# Fitting a minibinder to the strands and loops of a T9SS sorting domain

A binder aimed at exposed beta strands has to cover greasy side chains while leaving nearby charges and backbone groups with partners or access to water. That is the problem posed by this site on a T9SS type A sorting domain-containing protein from an unclassified Flavobacterium, where hydrophobic residues lie among lysines and polar loops.

Target sequence: MLKIILSPNPTSRFLNLNFKSQGKKGKLKVINTSGQIILEKNIFSQNGIFQDQFDVSRLNNGVYILLVQDEKKGDCKKFIKQ

The starting design is a helical minibinder of 68 residues: SIRDLAEELYKVWSNNEKIRKELKKIGKEEKPEEVLKEFLRKAFGLGEEFEEMVEEMAKELAKILREQ

Structure prediction before any mutation:
Amino acid sequence: MLKIILSPNPTSRFLNLNFKSQGKKGKLKVINTSGQIILEKNIFSQNGIFQDQFDVSRLNNGVYILLVQDEKKGDCKKFIKQ
Amino acid sequence: SIRDLAEELYKVWSNNEKIRKELKKIGKEEKPEEVLKEFLRKAFGLGEEFEEMVEEMAKELAKILREQ
């Protein structure tokens, strides 16, 4: 499993994603609890670290699921938009 | 944690009558974890990369269903 760091949580606007992996290419998806994809983007590692900042200010308040993956492994993390 | 997310999903899904009934049916299966894995794959559009997470989530959801 991936050690996902996601901050701030809760958030009102920006989320900072950080996780370490041996993969080089990855993807993040933000979904709601019904499985609808709200945001999706490709991410790339530098020196074994995936980092990204993305804006969730336009999302309705509530609970969301971040799905992250590289070539071999995927994992998830809950966040709260307020 | 996977357990915390499973609990949150169960709460949200239990407020939907159709999904609540489906979860109750799954809880009565001989192997609810296997049915839950497929449910999760379809609900969230998950590929093979997520199998480890799907397996853990299905185990936690099955525990929650048994507690009900």
């Amino acid at each position: 499993m991936l050690k996902i760091i996601l901050s701030p949580n809760p958030t009102s606007r920006f989320l900072n994603l950080n996780f370490k992996s041996q993969g080089k290419k990855g993807k993040l998806k933000v979904i709601n609890t019904s499985g609808q994809i709200i945001l999706e983007k490709n991410i790339f590692s530098q020196n074994g670290i995936f980092q990204d900042q993305f804006d969730v200010s336009r999302l309705n308040n509530g609970v969301y699921i971040l799905l992250v993956q590289d070539e071999k492994k995927g994992d998830c993390k809950k966040f709260i938009k307020q | 944690s996977i357990r915390d997310l499973a609990e949150e999903l169960y709460k949200v899904w239990s407020n939907n009558e159709k999904i609540r009934k489906e979860l109750k049916k799954i809880g009565k299966e001989e192997k609810p974890e296997e049915v839950l894995k497929e449910f999760l794959r379809k609900a969230f559009g998950l590929g093979e990369e997520f199998e480890e997470m799907v397996e853990e989530m299905a185990k936690e959801l099955a525990k929650i269903l048994r507690e009900q």

Every structure and outcome here comes from computational prediction, with no experimental check. Each mutant is compared with the parent sequence, meaning the best design up to that point.

## Helix 1 and the contacts around helix 4

The first mutant combines L5Q and W13T. Binder L5 packs on target C76 and K78, and W13 hydrogen bonds to the backbone of target T33. Predicted binding is much weaker, and no reliable pose emerges. Glutamine makes a packing position polar and threonine probably cannot reach the backbone partner, but either substitution could be responsible.

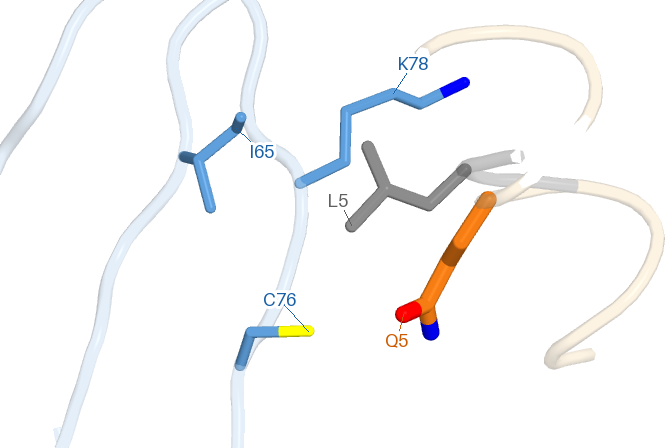
L5Q overlaid on the parent's pose near target I65, C76 and K78, with the old side chain gray, the new one orange and target residues blue. Each close-up shows one of several predicted models, with close polar atoms joined by dashes; the text goes by what most predictions agree on, which may be fewer bonds.

Next come F44Y and E49D. Binder F44, in helix 3, rests on target I31, G35 and I65, while loop residue E49 touches target K72 and K73 and shares a backbone hydrogen bond with G74. The modelled interaction gets much weaker, with no dependable placement. The added hydroxyl and the shortened acid are both suspects.

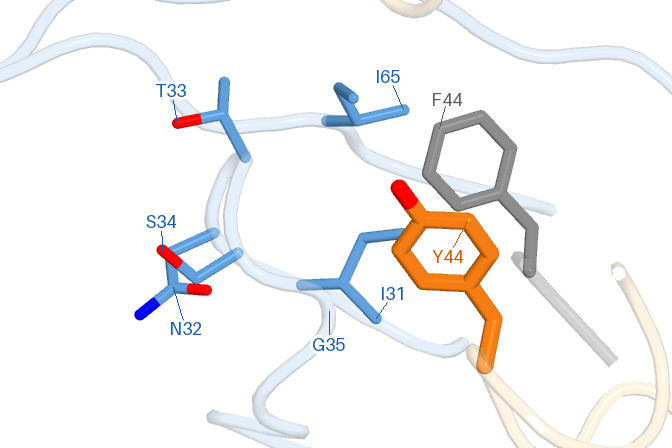
F44Y beside target I31, T33, G35 and I65.

E52R changes a helix 4 glutamate that lies against target M1. This mutant is expected to be a much weaker binder and has no convincing pose. Reversing the charge beside a lysine-rich surface and the target's amino terminus plausibly creates repulsion.

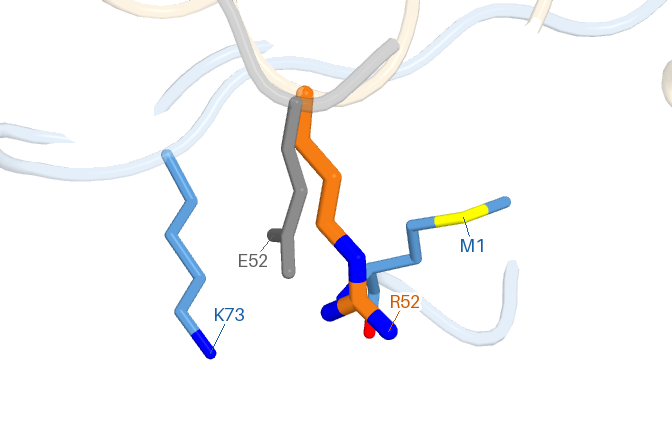
E52R overlaid on the parent's pose near target M1 and K73.

E8D and L46P alter a glutamate that packs on target V63 and K78 and a loop leucine that covers target L67. Predicted binding is much weaker, leaving the binder's position uncertain. Proline may distort the loop, and aspartate is a poor helix former, but their effects cannot be separated.

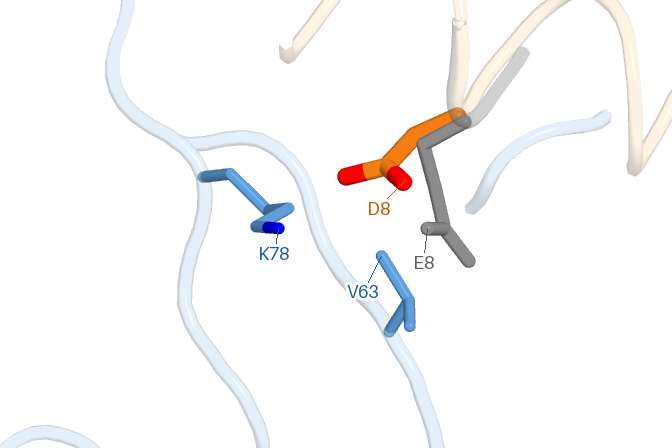
E8D overlaid on the parent's pose near target V63 and K78.

I2Y replaces an isoleucine near the start of helix 1 that touches only target M1. The modelled interaction gets stronger. Tyrosine keeps the M1 contact and adds a hydrogen bond to target D75, so the likely advantage is a ring that packs while its hydroxyl reaches a polar partner. I2Y joins the parent sequence.

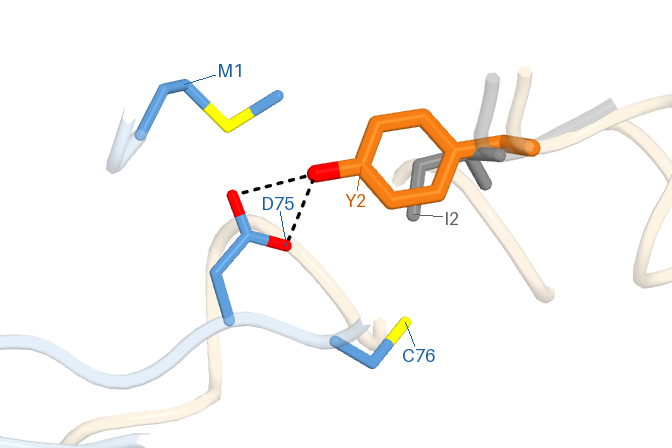
I2Y with target M1, D75 and C76.

## The T33 loop and the neighboring strands

L9M is paired with E52D. In the current parent, L9 packs on target T33, and E52 both touches target M1 and hydrogen bonds to its backbone. Predicted binding is much weaker, and the binder finds no clear position. Aspartate keeps the charge but may be too short for that hydrogen bond, or flexible methionine may pack less well than leucine.

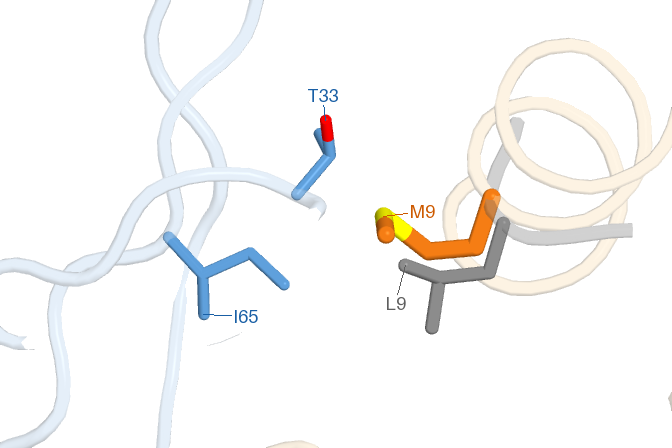
L9M near target T33 and I65.

F44Y now appears alone, again changing the ring that sits on target I31, G35 and I65. It is expected to be a much weaker binder, with no trustworthy pose. This substitution could therefore account for the earlier F44Y and E49D result, leaving the effect of E49D unknown. The snug, largely nonpolar spot probably has little room for a hydroxyl.

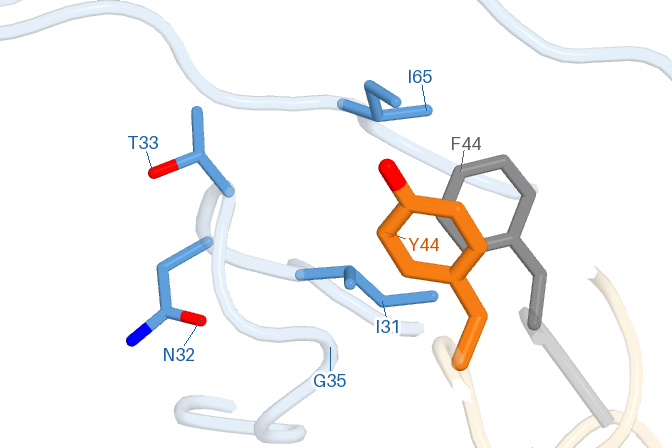
F44Y among target I31, N32, T33, G35 and I65.

E8S and V12A shrink two helix 1 side chains, which in this parent touch target V63 and T33 respectively. Predicted binding is stronger. S8 hydrogen bonds to target K78, and A12 still packs on T33. Elsewhere, binder Y2 gains contact with target C76 and F44 loses contact with I65. Smaller side chains may let the helix settle more comfortably, though neither substitution can be credited alone. Both are carried forward with I2Y.

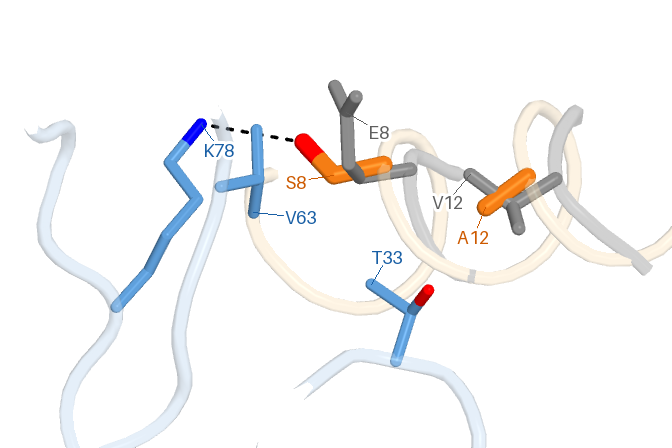
E8S and V12A facing target T33, V63 and K78.

F44V substitutes a small branched side chain for the ring, which now contacts target I31 and G35. The modelled interaction gets much weaker and yields no reliable arrangement. Valine is hydrophobic but probably cannot cover the surface that G35, with no side chain, leaves open. Taken with F44Y, this suggests a need for phenylalanine's particular size and shape.

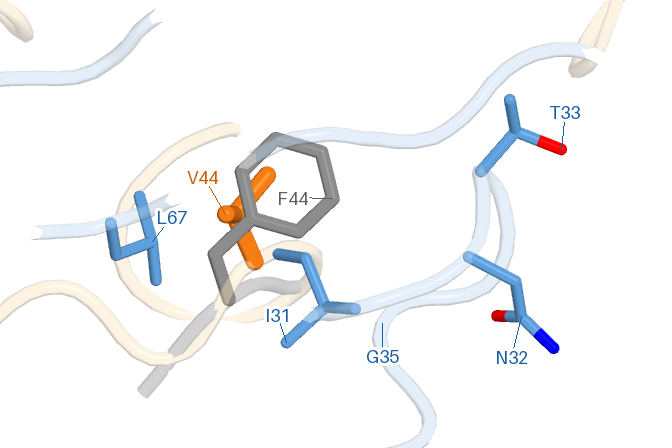
F44V overlaid on the parent's pose near target I31, T33, G35 and L67.

L5M and S8N change the leucine now packed on target I65 and K78 and the serine that hydrogen bonds to K78. This mutant is expected to be a much weaker binder, and its pose is unresolved. Both replacements are chemically conservative, so altered shape around K78 is a plausible cause, with no way to assign it to one position.

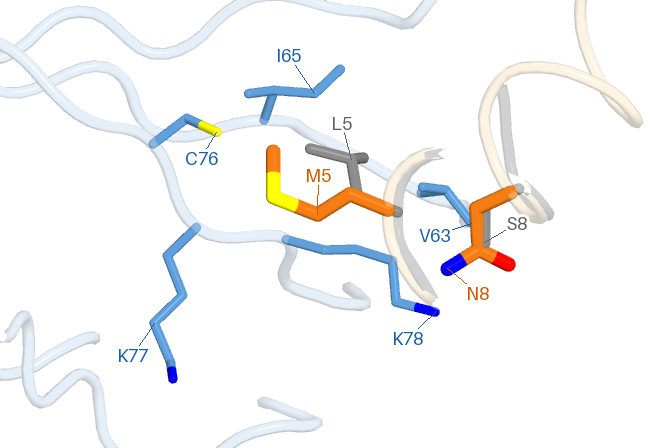
L5M and S8N overlaid on the parent's pose near target V63, I65, C76 and K78.

A12H and E52F put rings in place of the alanine against target T33 and the glutamate bonded to the backbone of target M1. Predicted binding is much weaker, without a credible pose. Histidine may crowd T33, while phenylalanine cannot make the side-chain hydrogen bond of E52. Either could be enough.

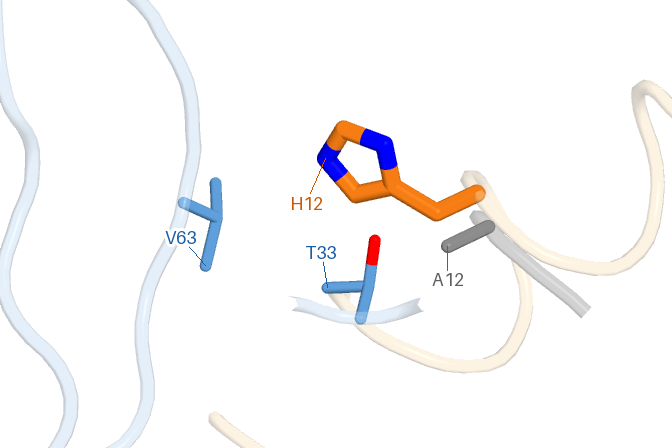
A12H next to target T33 and V63.

## The Q69 to G74 turn and the hydrophobic patch

S8T comes with E49R. Binder S8 hydrogen bonds to target K78, while E49 hydrogen bonds to target Q69, touches K73 and pairs backbone to backbone with G74. Predicted binding is about the same, so the parent sequence stays.

T8 keeps the K78 bond and packs on V63 and K78. R49 keeps the G74 bond, lies along Q69 and E71 to K73, and hydrogen bonds to the backbone of D70 and E71. However, binder Y2, L5 and M53 lose contacts with target C76, I65 and D75 respectively, so gains and losses may cancel. A bond made through the backbone can survive even a charge reversal in the side chain.

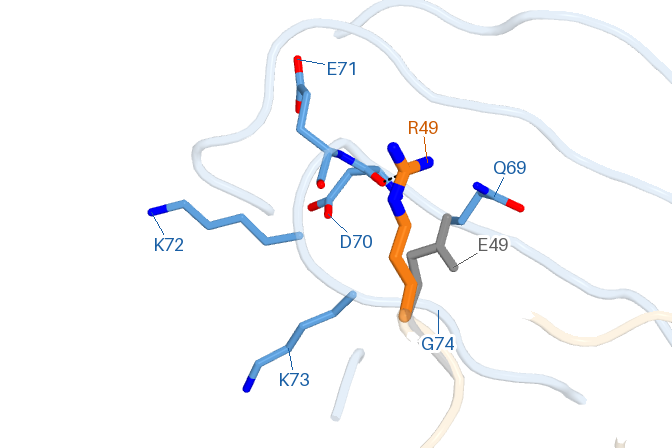
E49R along the target segment from Q69 to G74.

F50W enlarges a binder loop residue that spans target L67, V68, Q69, G74 and D75. The modelled interaction gets much weaker. Tryptophan touches the same residues, while binder L46 loses target L67 and L9 gains I65. The bigger ring may displace its neighbor, but the contacts alone do not explain so large a drop.

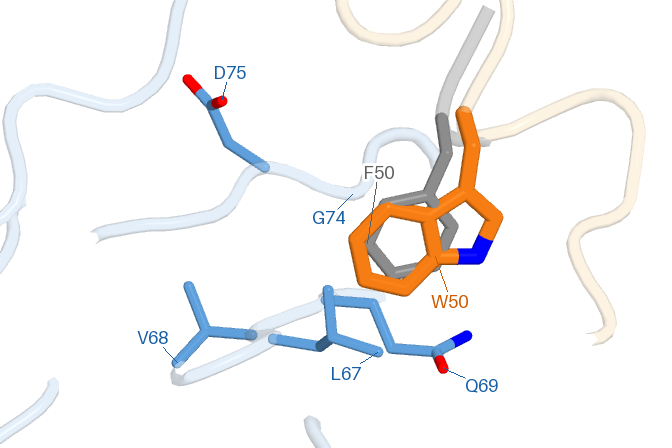
F50W against target L67, V68, Q69, G74 and D75.

L9K and F50Y change the leucine on target T33 and that same phenylalanine across the two strands. The mutant is expected to be a much weaker binder, and it adopts a different pose. K9 forms a salt bridge with target D75 and touches C76, while Y50 moves to T33 and V63. Adding polarity at two packing positions probably disfavors the original arrangement, and the new salt bridge does not appear to compensate.

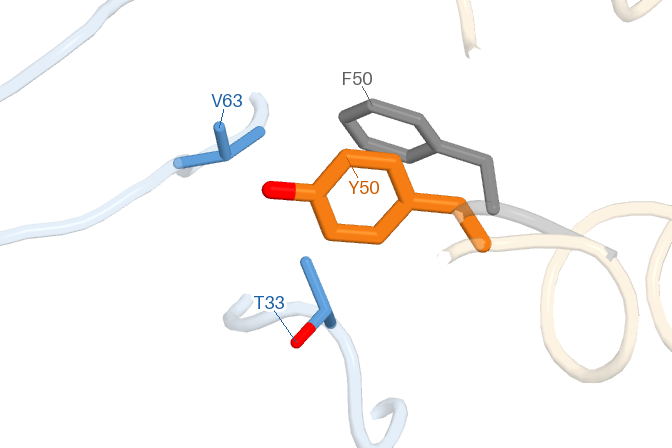
F50Y near target T33 and V63, with the parent overlaid on the mutant's pose.

L9Y and F44T alter the binder's contacts with target T33 and with I31 and G35 respectively. Predicted binding is much weaker, and no well-defined complex forms in the model. Threonine likely leaves the same gap as valine at position 44, and tyrosine may add crowding at position 9.

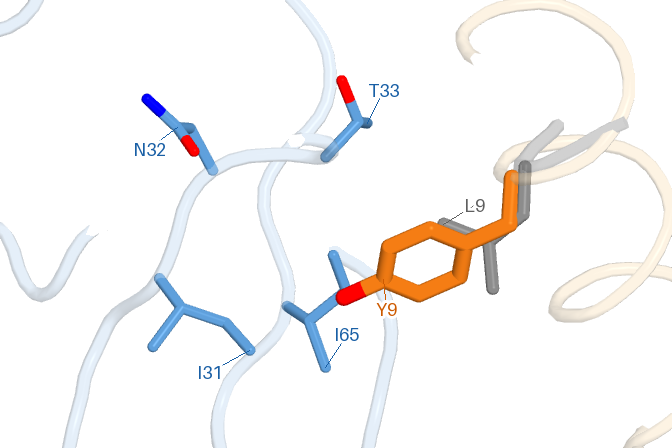
L9Y overlaid on the parent's pose near target I31, N32, T33 and I65.

A12T and F50L change the alanine on target T33 and the ring covering L67 to Q69, G74 and D75. The modelled interaction gets much weaker, again with uncertain placement. Leucine may lack the flat face needed across the strands, or branched threonine may sit poorly in the helix.

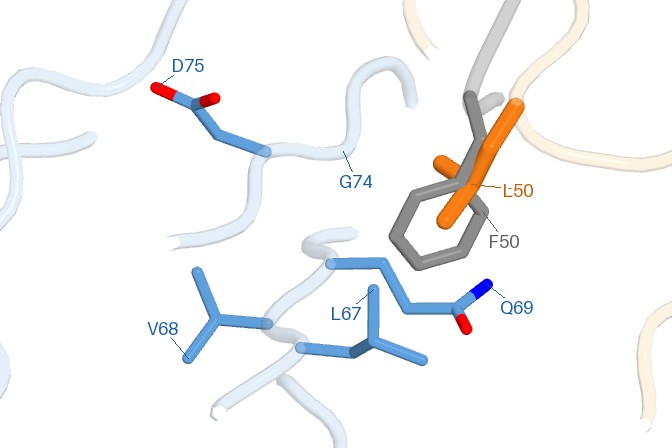
F50L facing target L67, V68, Q69, G74 and D75.

## The whole interface

The best design carries I2Y, E8S and V12A: SYRDLAESLYKAWSNNEKIRKELKKIGKEEKPEEVLKEFLRKAFGLGEEFEEMVEEMAKELAKILREQ

It is expected to be a much stronger binder than the starting design, and its interface is predicted with confidence. Binder D4, though never substituted, also forms a salt bridge with target K78 in this model.

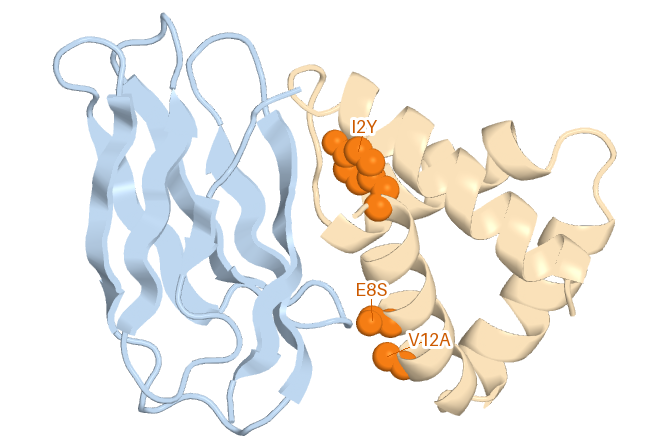
The final complex, with the target pale blue, the binder pale orange and the side chains that differ from the start as orange spheres.

The predictions favor closely fitted hydrophobic side chains in the middle of the site: binder F44 on target I31 and G35, and F50 across the strands at L67 and G74. Leucines 5, 9 and 46 and M53 complete the packing, and W13 bonds to the T33 backbone, although none of these was tested alone.

Around the edge, the predictions favor Y2 reaching target D75, E52 meeting the M1 backbone, and a small hydroxyl side chain at position 8 for K78 together with alanine at position 12 against T33. Position 49 accepts arginine, at least alongside T8, with its backbone bond to G74 intact. They argue most directly against tyrosine or valine at 44, tryptophan at 50 and arginine at 52, and suggest caution with any change of size or polarity in the central packing.